# A nanobody on the surface of a CBS domain protein

The surface this nanobody covers is made mostly of loops, with short stretches of strand and helix between them. It mixes small nonpolar side chains, such as valine, alanine and proline, with polar and charged groups. It belongs to a CBS domain-containing protein from Rhizobiaceae, and the sequence shown may be just one domain of that protein.

Target sequence: MLVKDVMSAQIVTVSPNDTAQSAARLMLETEVGALPVEVPGVGAIVGIITDRDIVVSVLGRGHSTSMAIAEFMTVSPEVCNEGDDTAMVAARMRELGVRRLVVVNDDRRVVGIVSLVDIPTERPATEERQ

Starting nanobody: QVQLQESGGGLVQPGGSLRLSCAASGDIKKMYWGGWYRQSPGKQRELVATISPKDATYHVYSVKGRFTISRENAKNAWYLQMNSLKPEDTGVYYCHAQPSPSSDSWGQGTQVTVSS

Structure prediction before any mutation:
Amino acid sequence: MLVKDVMSAQIVTVSPNDTAQSAARLMLETEVGALPVEVPGVGAIVGIITDRDIVVSVLGRGHSTSMAIAEFMTVSPEVCNEGDDTAMVAARMRELGVRRLVVVNDDRRVVGIVSLVDIPTERPATEERQ
Amino acid sequence: QVQLQESGGGLVQPGGSLRLSCAASGDIKKMYWGGWYRQSPGKQRELVATISPKDATYHVYSVKGRFTISRENAKNAWYLQMNSLKPEDTGVYYCHAQPSPSSDSWGQGTQVTVSS
């Protein structure tokens, strides 16, 4: 099973100089909990933000909703390829301690986000020992 | 495999200037993204500026108008000119490259300290 088979493929991104409010609005409109951060027009992935980041790092610290995404985003997020195997990607997310990875194509363009919870729990590996 | 080496960090008074340089070596492809990140004491590493393979630049608001990223097209090098430095600019500055779809390369970092 490939990452592109289980990922969220309707991708909207934000820029580092956009606001926490605009990110939250996009999360609402697109029904996602995480947004990749790209440099506008050029497509360089530079970060990822989550709804939890907005709650904890912006609102919880008493910052304005006008706070720039660059000030609270996770920089240089780990990425995977849309053609990667889901079991290997799930193992990698557990090793890294992350719940999501940004999915890119061979041109390092963002094509989706995969969440650990969206990858089916693997079938018992013991059933394949025969 | 790409290797990055920063230079140009140091101690400077508020209002001063520094120029950081990043030299890339190794198996460098035709297209690469360059960038500068920094990590201030007690904070996470944060984006400062990027430059595309076609020399389009992007700066975060906290440095826009004061810092300028640039690249030498004939060399595998990019620079960060830092003017009007403030104490909050203190930190370790890392150069960064994305030479392929699934790889990032980081330098070792250079210390910039802004204090009187």

All structures here are computed, so every effect on binding is a prediction, not a measurement. Numbering runs sequentially along each chain and follows no antibody scheme. Each variant is built on the baseline, the best design so far, and compared with it. Target residues are marked as such, and all others belong to the nanobody.

## The CDR2 and CDR3 contacts

Would Y58H+P101I+S102Q+S103E bind less well than the starting design? Yes, it is predicted to bind far less well. In the start, Y58 of CDR2 rests against target P16, V39 and P40 and hydrogen-bonds to target N17. In CDR3, P101 lies against target D106 and makes a backbone hydrogen bond to target R108, while S102 and S103 only graze the surface. The variant has no reliable modelled position, and the loss cannot be assigned to any one substitution.

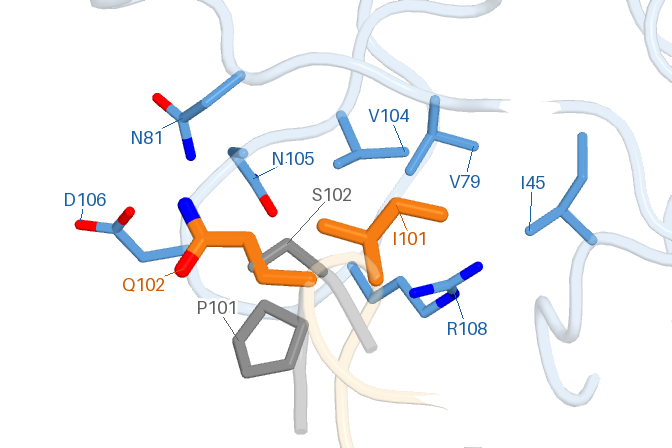
P101I and S102Q near target V79, D106 and R108, with the variant laid onto the earlier pose, old side chains in gray, new ones in orange and target residues in blue. Dashes in these pictures mark polar contacts in a single prediction; some don't hold up in repeat predictions, and the text doesn't count them.

Can I order S52G+Y58I+Q98Y+S100E without worrying about losing binding? No, predicted binding drops. In the baseline, S52 meets target V42, Q98 leans on target R108, and S100 brushes that same arginine. Isoleucine at 58 gives up both the ring and the hydroxyl of tyrosine. That may contribute, but the new contacts are uncertain and the other substitutions could matter too.

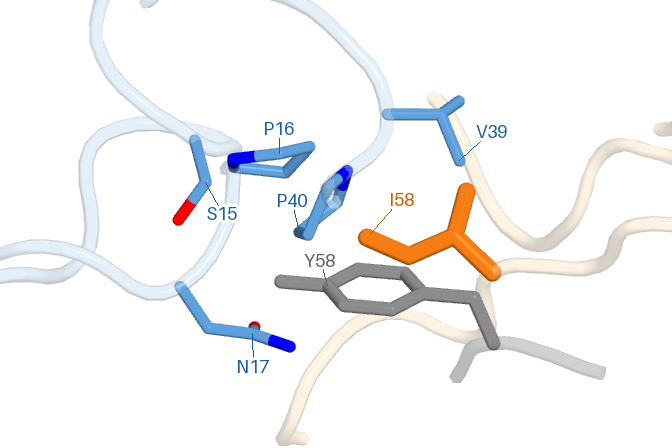
Y58I beside target P16, N17, V39 and P40.

After S52A+P101S, how well does this nanobody bind? It is predicted to bind better, and this becomes the baseline. A52 keeps the contact with target V42, while S101 loses proline's hold on target D106 and R108. The nanobody shifts: W33 gains a hydrogen bond to the backbone of target V42, and Y37 and T50 reach target P77 and A44, respectively. Some contacts with target N17 and P40 go. Alanine's methyl may suit a neighbouring valine better than serine's hydroxyl, though neither substitution is tested alone.

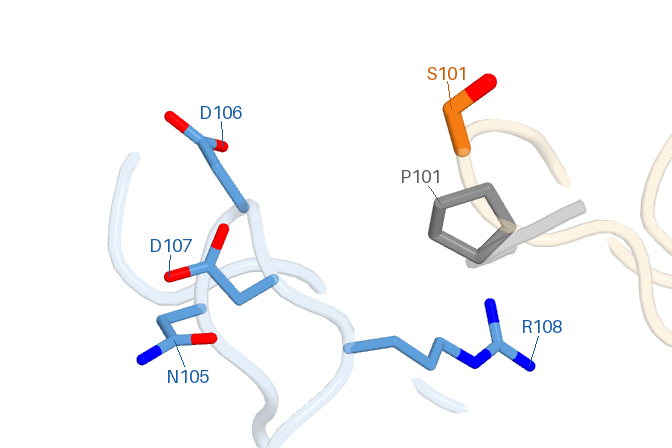
P101S near target D106 and R108.

Would S101R bind less well than the new baseline? Yes, far less well in the prediction. S101 has no lasting contact to lose, and the arginine variant cannot be placed with confidence, so the contacts do not explain the drop. A position that touches nothing is not necessarily free to take a long, charged side chain.

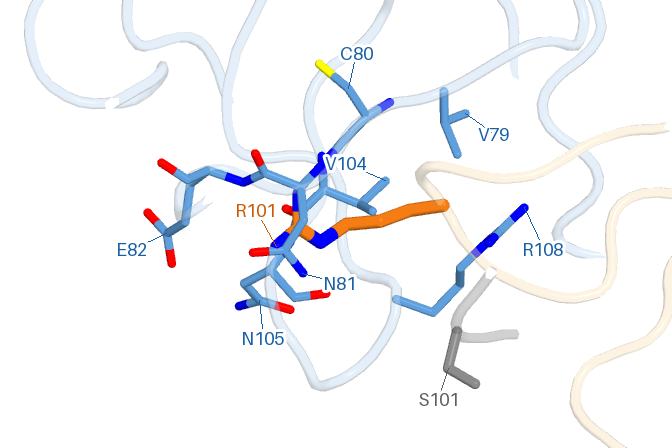
S101R laid onto the earlier pose, near target V79, N81, E82 and R108.

## CDR1 and CDR2 around target V42 and N17

Can I order W33I+T57I and expect to keep binding? Yes, predicted binding holds steady, though the baseline stays as it is. W33 in CDR1 spans target V42, G43, A44 and R108, whereas the smaller isoleucine reaches only target A44 and loses the hydrogen bond. Position 57 gives up a faint touch on target V42. As the nanobody shifts, Y58 and H59 regain hydrogen bonds to target N17, while Y37 and H96 leave target P77. The gains may offset the losses.

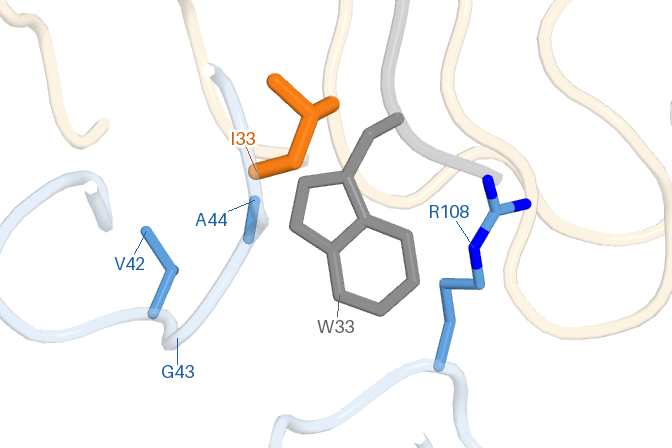
W33I beside target V42, G43, A44 and R108.

After T57S+Y58R+S100N+S102R, how well does the nanobody bind? Far less well, the prediction suggests. Of the replaced residues, only Y58 is firmly engaged, against target P16, N17 and V39. A flexible, charged arginine is plausibly a poor match for that largely nonpolar patch, but no dependable complex emerges to confirm this or to separate the substitutions.

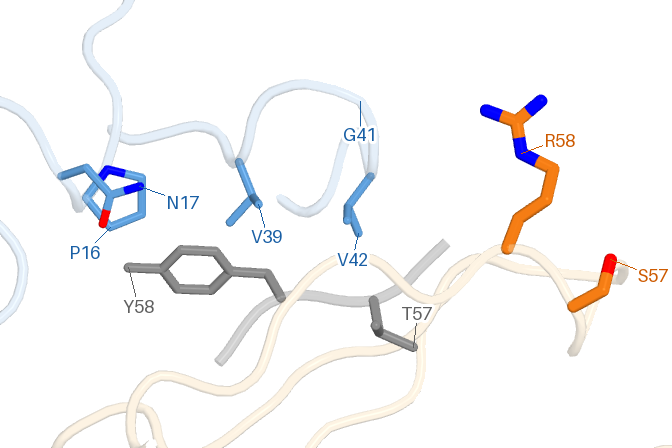
Y58R and T57S laid onto the earlier pose, near target P16, N17, V39 and V42.

Would T57W bind less well than the baseline? Yes, modelled binding is weaker. Despite its size, tryptophan only skims target V42, as threonine does. Elsewhere, D104 gains a salt bridge to target R108, and both D104 and W106 reach target S76. In exchange, Y37, T50 and A52 lose their respective contacts with target P77, A44 and V42. The added bulk seems to disturb the existing fit without making a useful contact of its own.

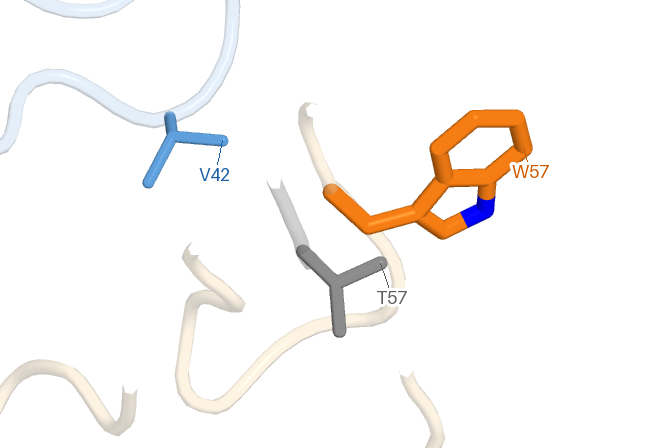
T57W next to target V42.

Can I order A52V without risking binding? No, predicted binding falls sharply. A52 already sits against target V42, and valine adds two methyl groups on a branch close to the backbone. The variant finds no convincing position on the target. A reasonable inference is that this spot has little spare room, even for a nonpolar side chain.

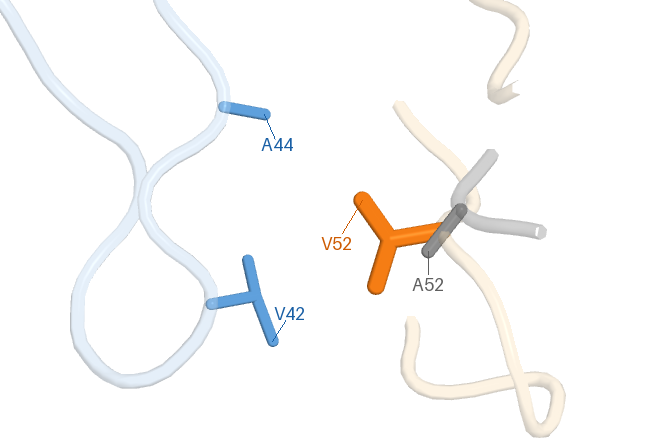
A52V beside target V42 and A44.

With T50I+A56P+Y58L+S103G, how well does the nanobody bind? It is expected to bind far less well. In the baseline, T50 contacts target V39 and A44, A56 contacts target V42, and S103 lightly touches target R92. Isoleucine adds bulk, proline restricts the CDR2 backbone, and leucine removes the flat ring facing target P16. Any of these could hurt, and without a trustworthy structure the cause stays open.

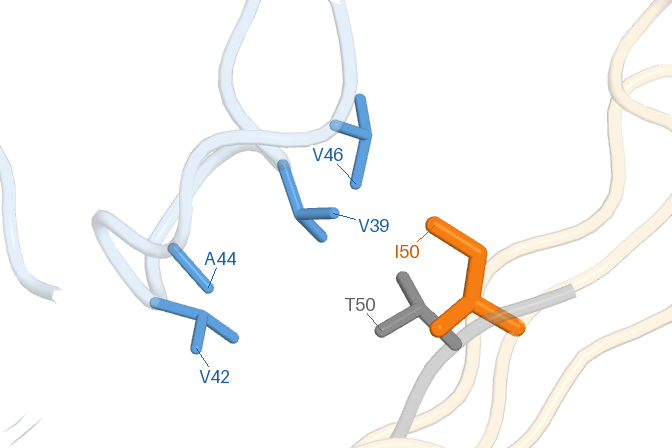
T50I among target V39, V42, A44 and V46.

Would Y58F bind less well than the baseline? No, it is predicted to bind better, and it is carried forward. Removing the hydroxyl costs this residue its hydrogen bond to target N17, but the ring stays against target P16, N17 and V39 and now reaches target P40. The backbones of H59 and Y61 both gain hydrogen bonds to target N17, while Y37 loses target P77. The ring appears to matter more than the hydroxyl, with the nearby backbone satisfying the asparagine.

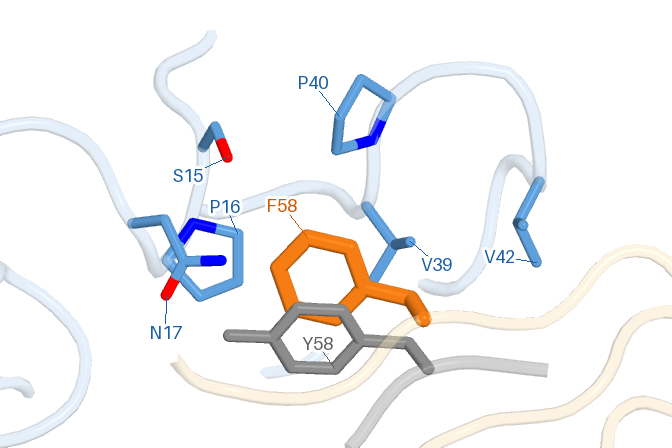
Y58F beside target P16, N17, V39 and P40.

## The rim and centre of the interface

Can I order S101R+S102D without worrying about binding? Yes, computed binding is about the same, and the baseline is unchanged. R101 only brushes target D106 and R108, and D102 loses serine's slight contact with target R108. S101R alone fares far worse on the previous baseline. The adjacent aspartate may balance its charge, but F58 is now present too, so the tolerance cannot be credited to D102 alone.

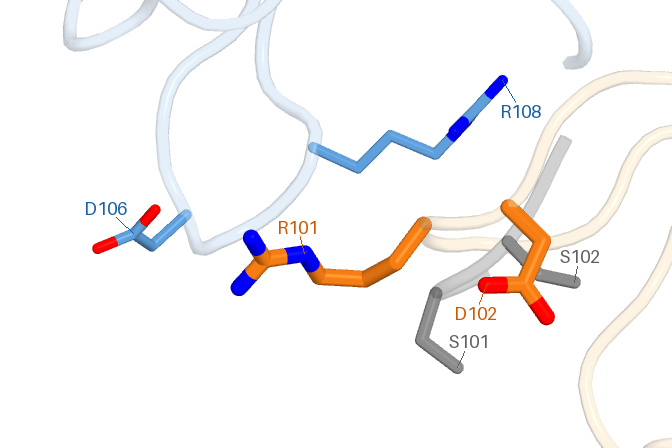
S101R and S102D near target D106 and R108.

After Y32E, how well does the nanobody bind? Less well, according to the prediction. Neither tyrosine nor glutamate holds a steady contact from this CDR1 position, and neighbouring W33 even gains one with target G43. The contacts do not account for the loss, although an effect on loop shape or charge is possible.

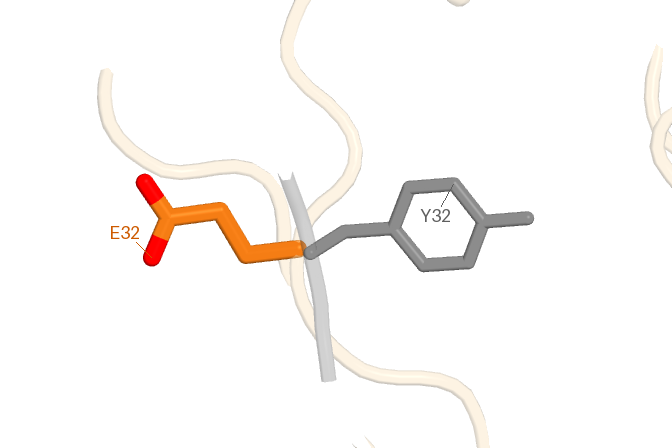
Y32E, with no target residue close enough to be drawn.

Would W33V+F58I+Q98F+D104W bind less well than the baseline? Yes, the predicted loss is large. Every replaced residue is engaged. W33 and F58 supply aromatic surface, Q98 hydrogen-bonds to the backbone of target I45 and P77, and D104 forms a salt bridge with target R108. The variant shrinks both aromatics and puts bulky rings in place of the polar groups. It has no credible placement, so their separate effects are unknown.

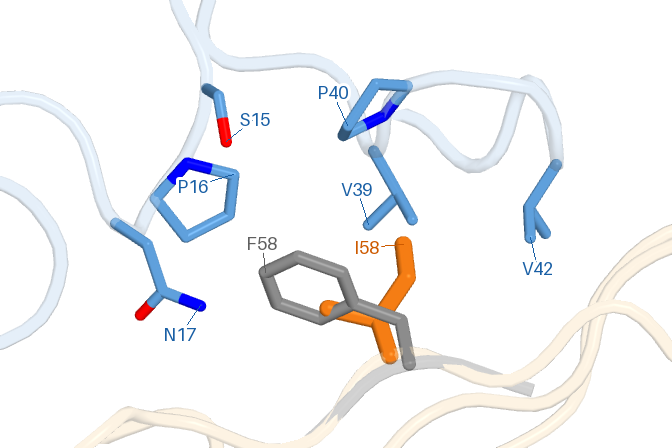
F58I laid onto the earlier pose, beside target P16, N17, V39 and P40.

Can I order F58S and count on keeping binding? No, binding is predicted to drop steeply. Serine is probably too small and polar to cover target P16, N17, V39 and P40 as phenylalanine does, and no reliable complex is found. This substitution isolates position 58. It also agrees with the losses in variants carrying histidine, isoleucine, arginine or leucine there, although those all include other changes.

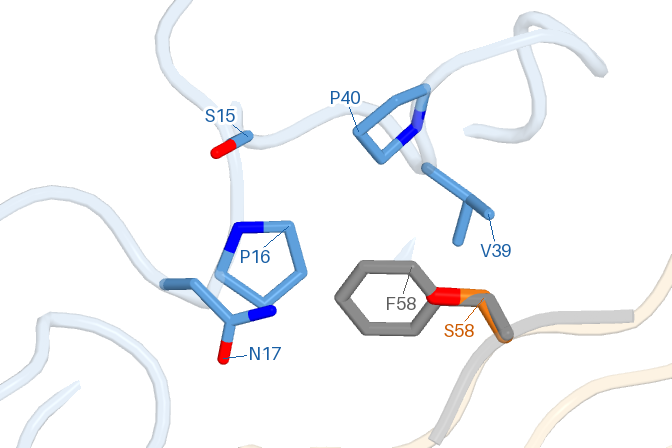
F58S facing target P16, N17, V39 and P40.

## CDR3 beside target E78 and R108

After D104Y, how well does the nanobody bind? It is modelled to bind less well. D104 has mixed surroundings: it pairs with target R108 and hydrogen-bonds to the backbone of target E78, but also sits near that glutamate's negative charge. With tyrosine the nanobody adopts a different pose, in which Y104 bonds to the backbone of target V79 and lies against target R92. The large ring may be hard to accommodate in the earlier arrangement.

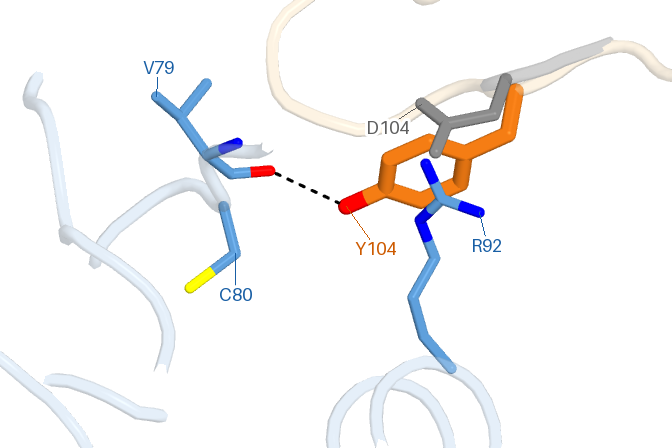
D104Y near target V79, C80 and R92, with the old nanobody laid onto the new pose.

Would A56Q+S101R+S102D+D104G bind less well than the baseline? No, predicted binding improves, and all four substitutions enter the baseline. Q56 rests against target V42, which alanine only grazes in the preceding baseline. G104 gives up the salt bridge and makes a backbone hydrogen bond to target E78, with no like charge left to repel it. R101 and D102 hardly engage. The S100 backbone gains a bond to target R108, while Q98 loses its contacts with target I45 and R108.

Since S101R+S102D alone changes little, the fuller contact at 56 and the relief of repulsion at 104 are the likelier causes, but neither is isolated.

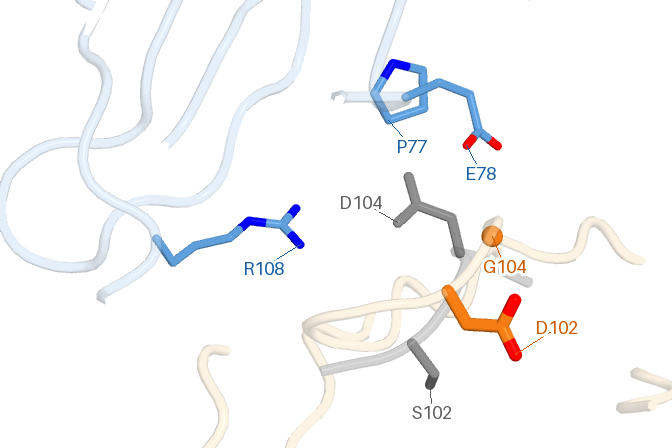
D104G and S102D near target P77, E78 and R108.

Can I order A52G+P99R+R101Y+S103I without losing binding? No, binding is expected to drop. G52 retains only a faint touch on target V42, and R99 loses the backbone hydrogen bond that proline makes to target R108. There are gains as well: Y101 lies against target D106 and bonds to its backbone, I103 meets target R92, and Y37, T50 and Q56 add contacts. The lost methyl and a more flexible CDR3 may outweigh these, but the contacts alone do not settle it.

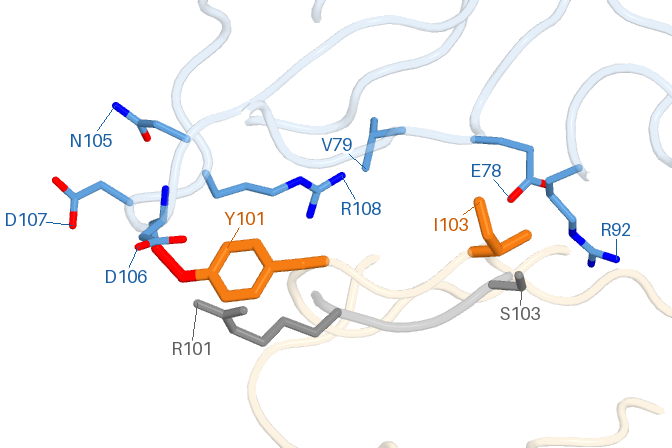
R101Y and S103I near target E78, R92, D106 and R108.

## The interface as a whole

The best design carries S52A+A56Q+Y58F+P101R+S102D+D104G relative to the start, and it is predicted to bind far better, with a confidently modelled interface.

Final nanobody: QVQLQESGGGLVQPGGSLRLSCAASGDIKKMYWGGWYRQSPGKQRELVATIAPKDQTFHVYSVKGRFTISRENAKNAWYLQMNSLKPEDTGVYYCHAQPSRDSGSWGQGTQVTVSS

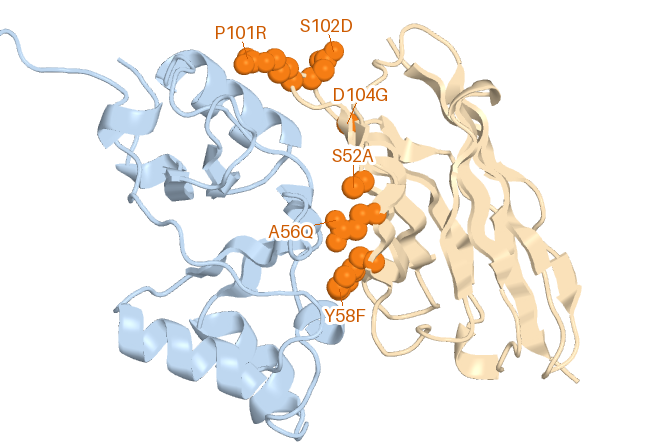
The final complex, with the target in pale blue, the nanobody in pale orange and the side chains that differ from the start as orange spheres.

The predictions favor an aromatic ring at nanobody position 58, preferably phenylalanine, over target P16, V39 and P40, with the H59 and Y61 backbones bonding to target N17. Around target V42 they favor a small alanine at 52 and glutamine at 56, though both arrive alongside other substitutions. W33 covers target G43, A44 and R108, but isoleucine there is tolerated together with T57I.

Framework residues supply further nonpolar contact: L47 on target P16, V46 and M73, Y37 on target V75, V60 on target A70, and W106 on target P77. None of these is varied. In CDR3, the favored design relies on backbone hydrogen bonds, from P99 and S100 to target R108 and from G104 to target E78, and does without the salt bridge at 104.

The predictions argue against serine at 58, valine at 52, tryptophan at 57, tyrosine at 104 and glutamate at 32. Arginine at 101 calls for caution, since it is tolerated only in designs that also have D102 and F58. Overall, they favor keeping the ring on the target's proline and valine patch and leaving positions 52 and 104 small.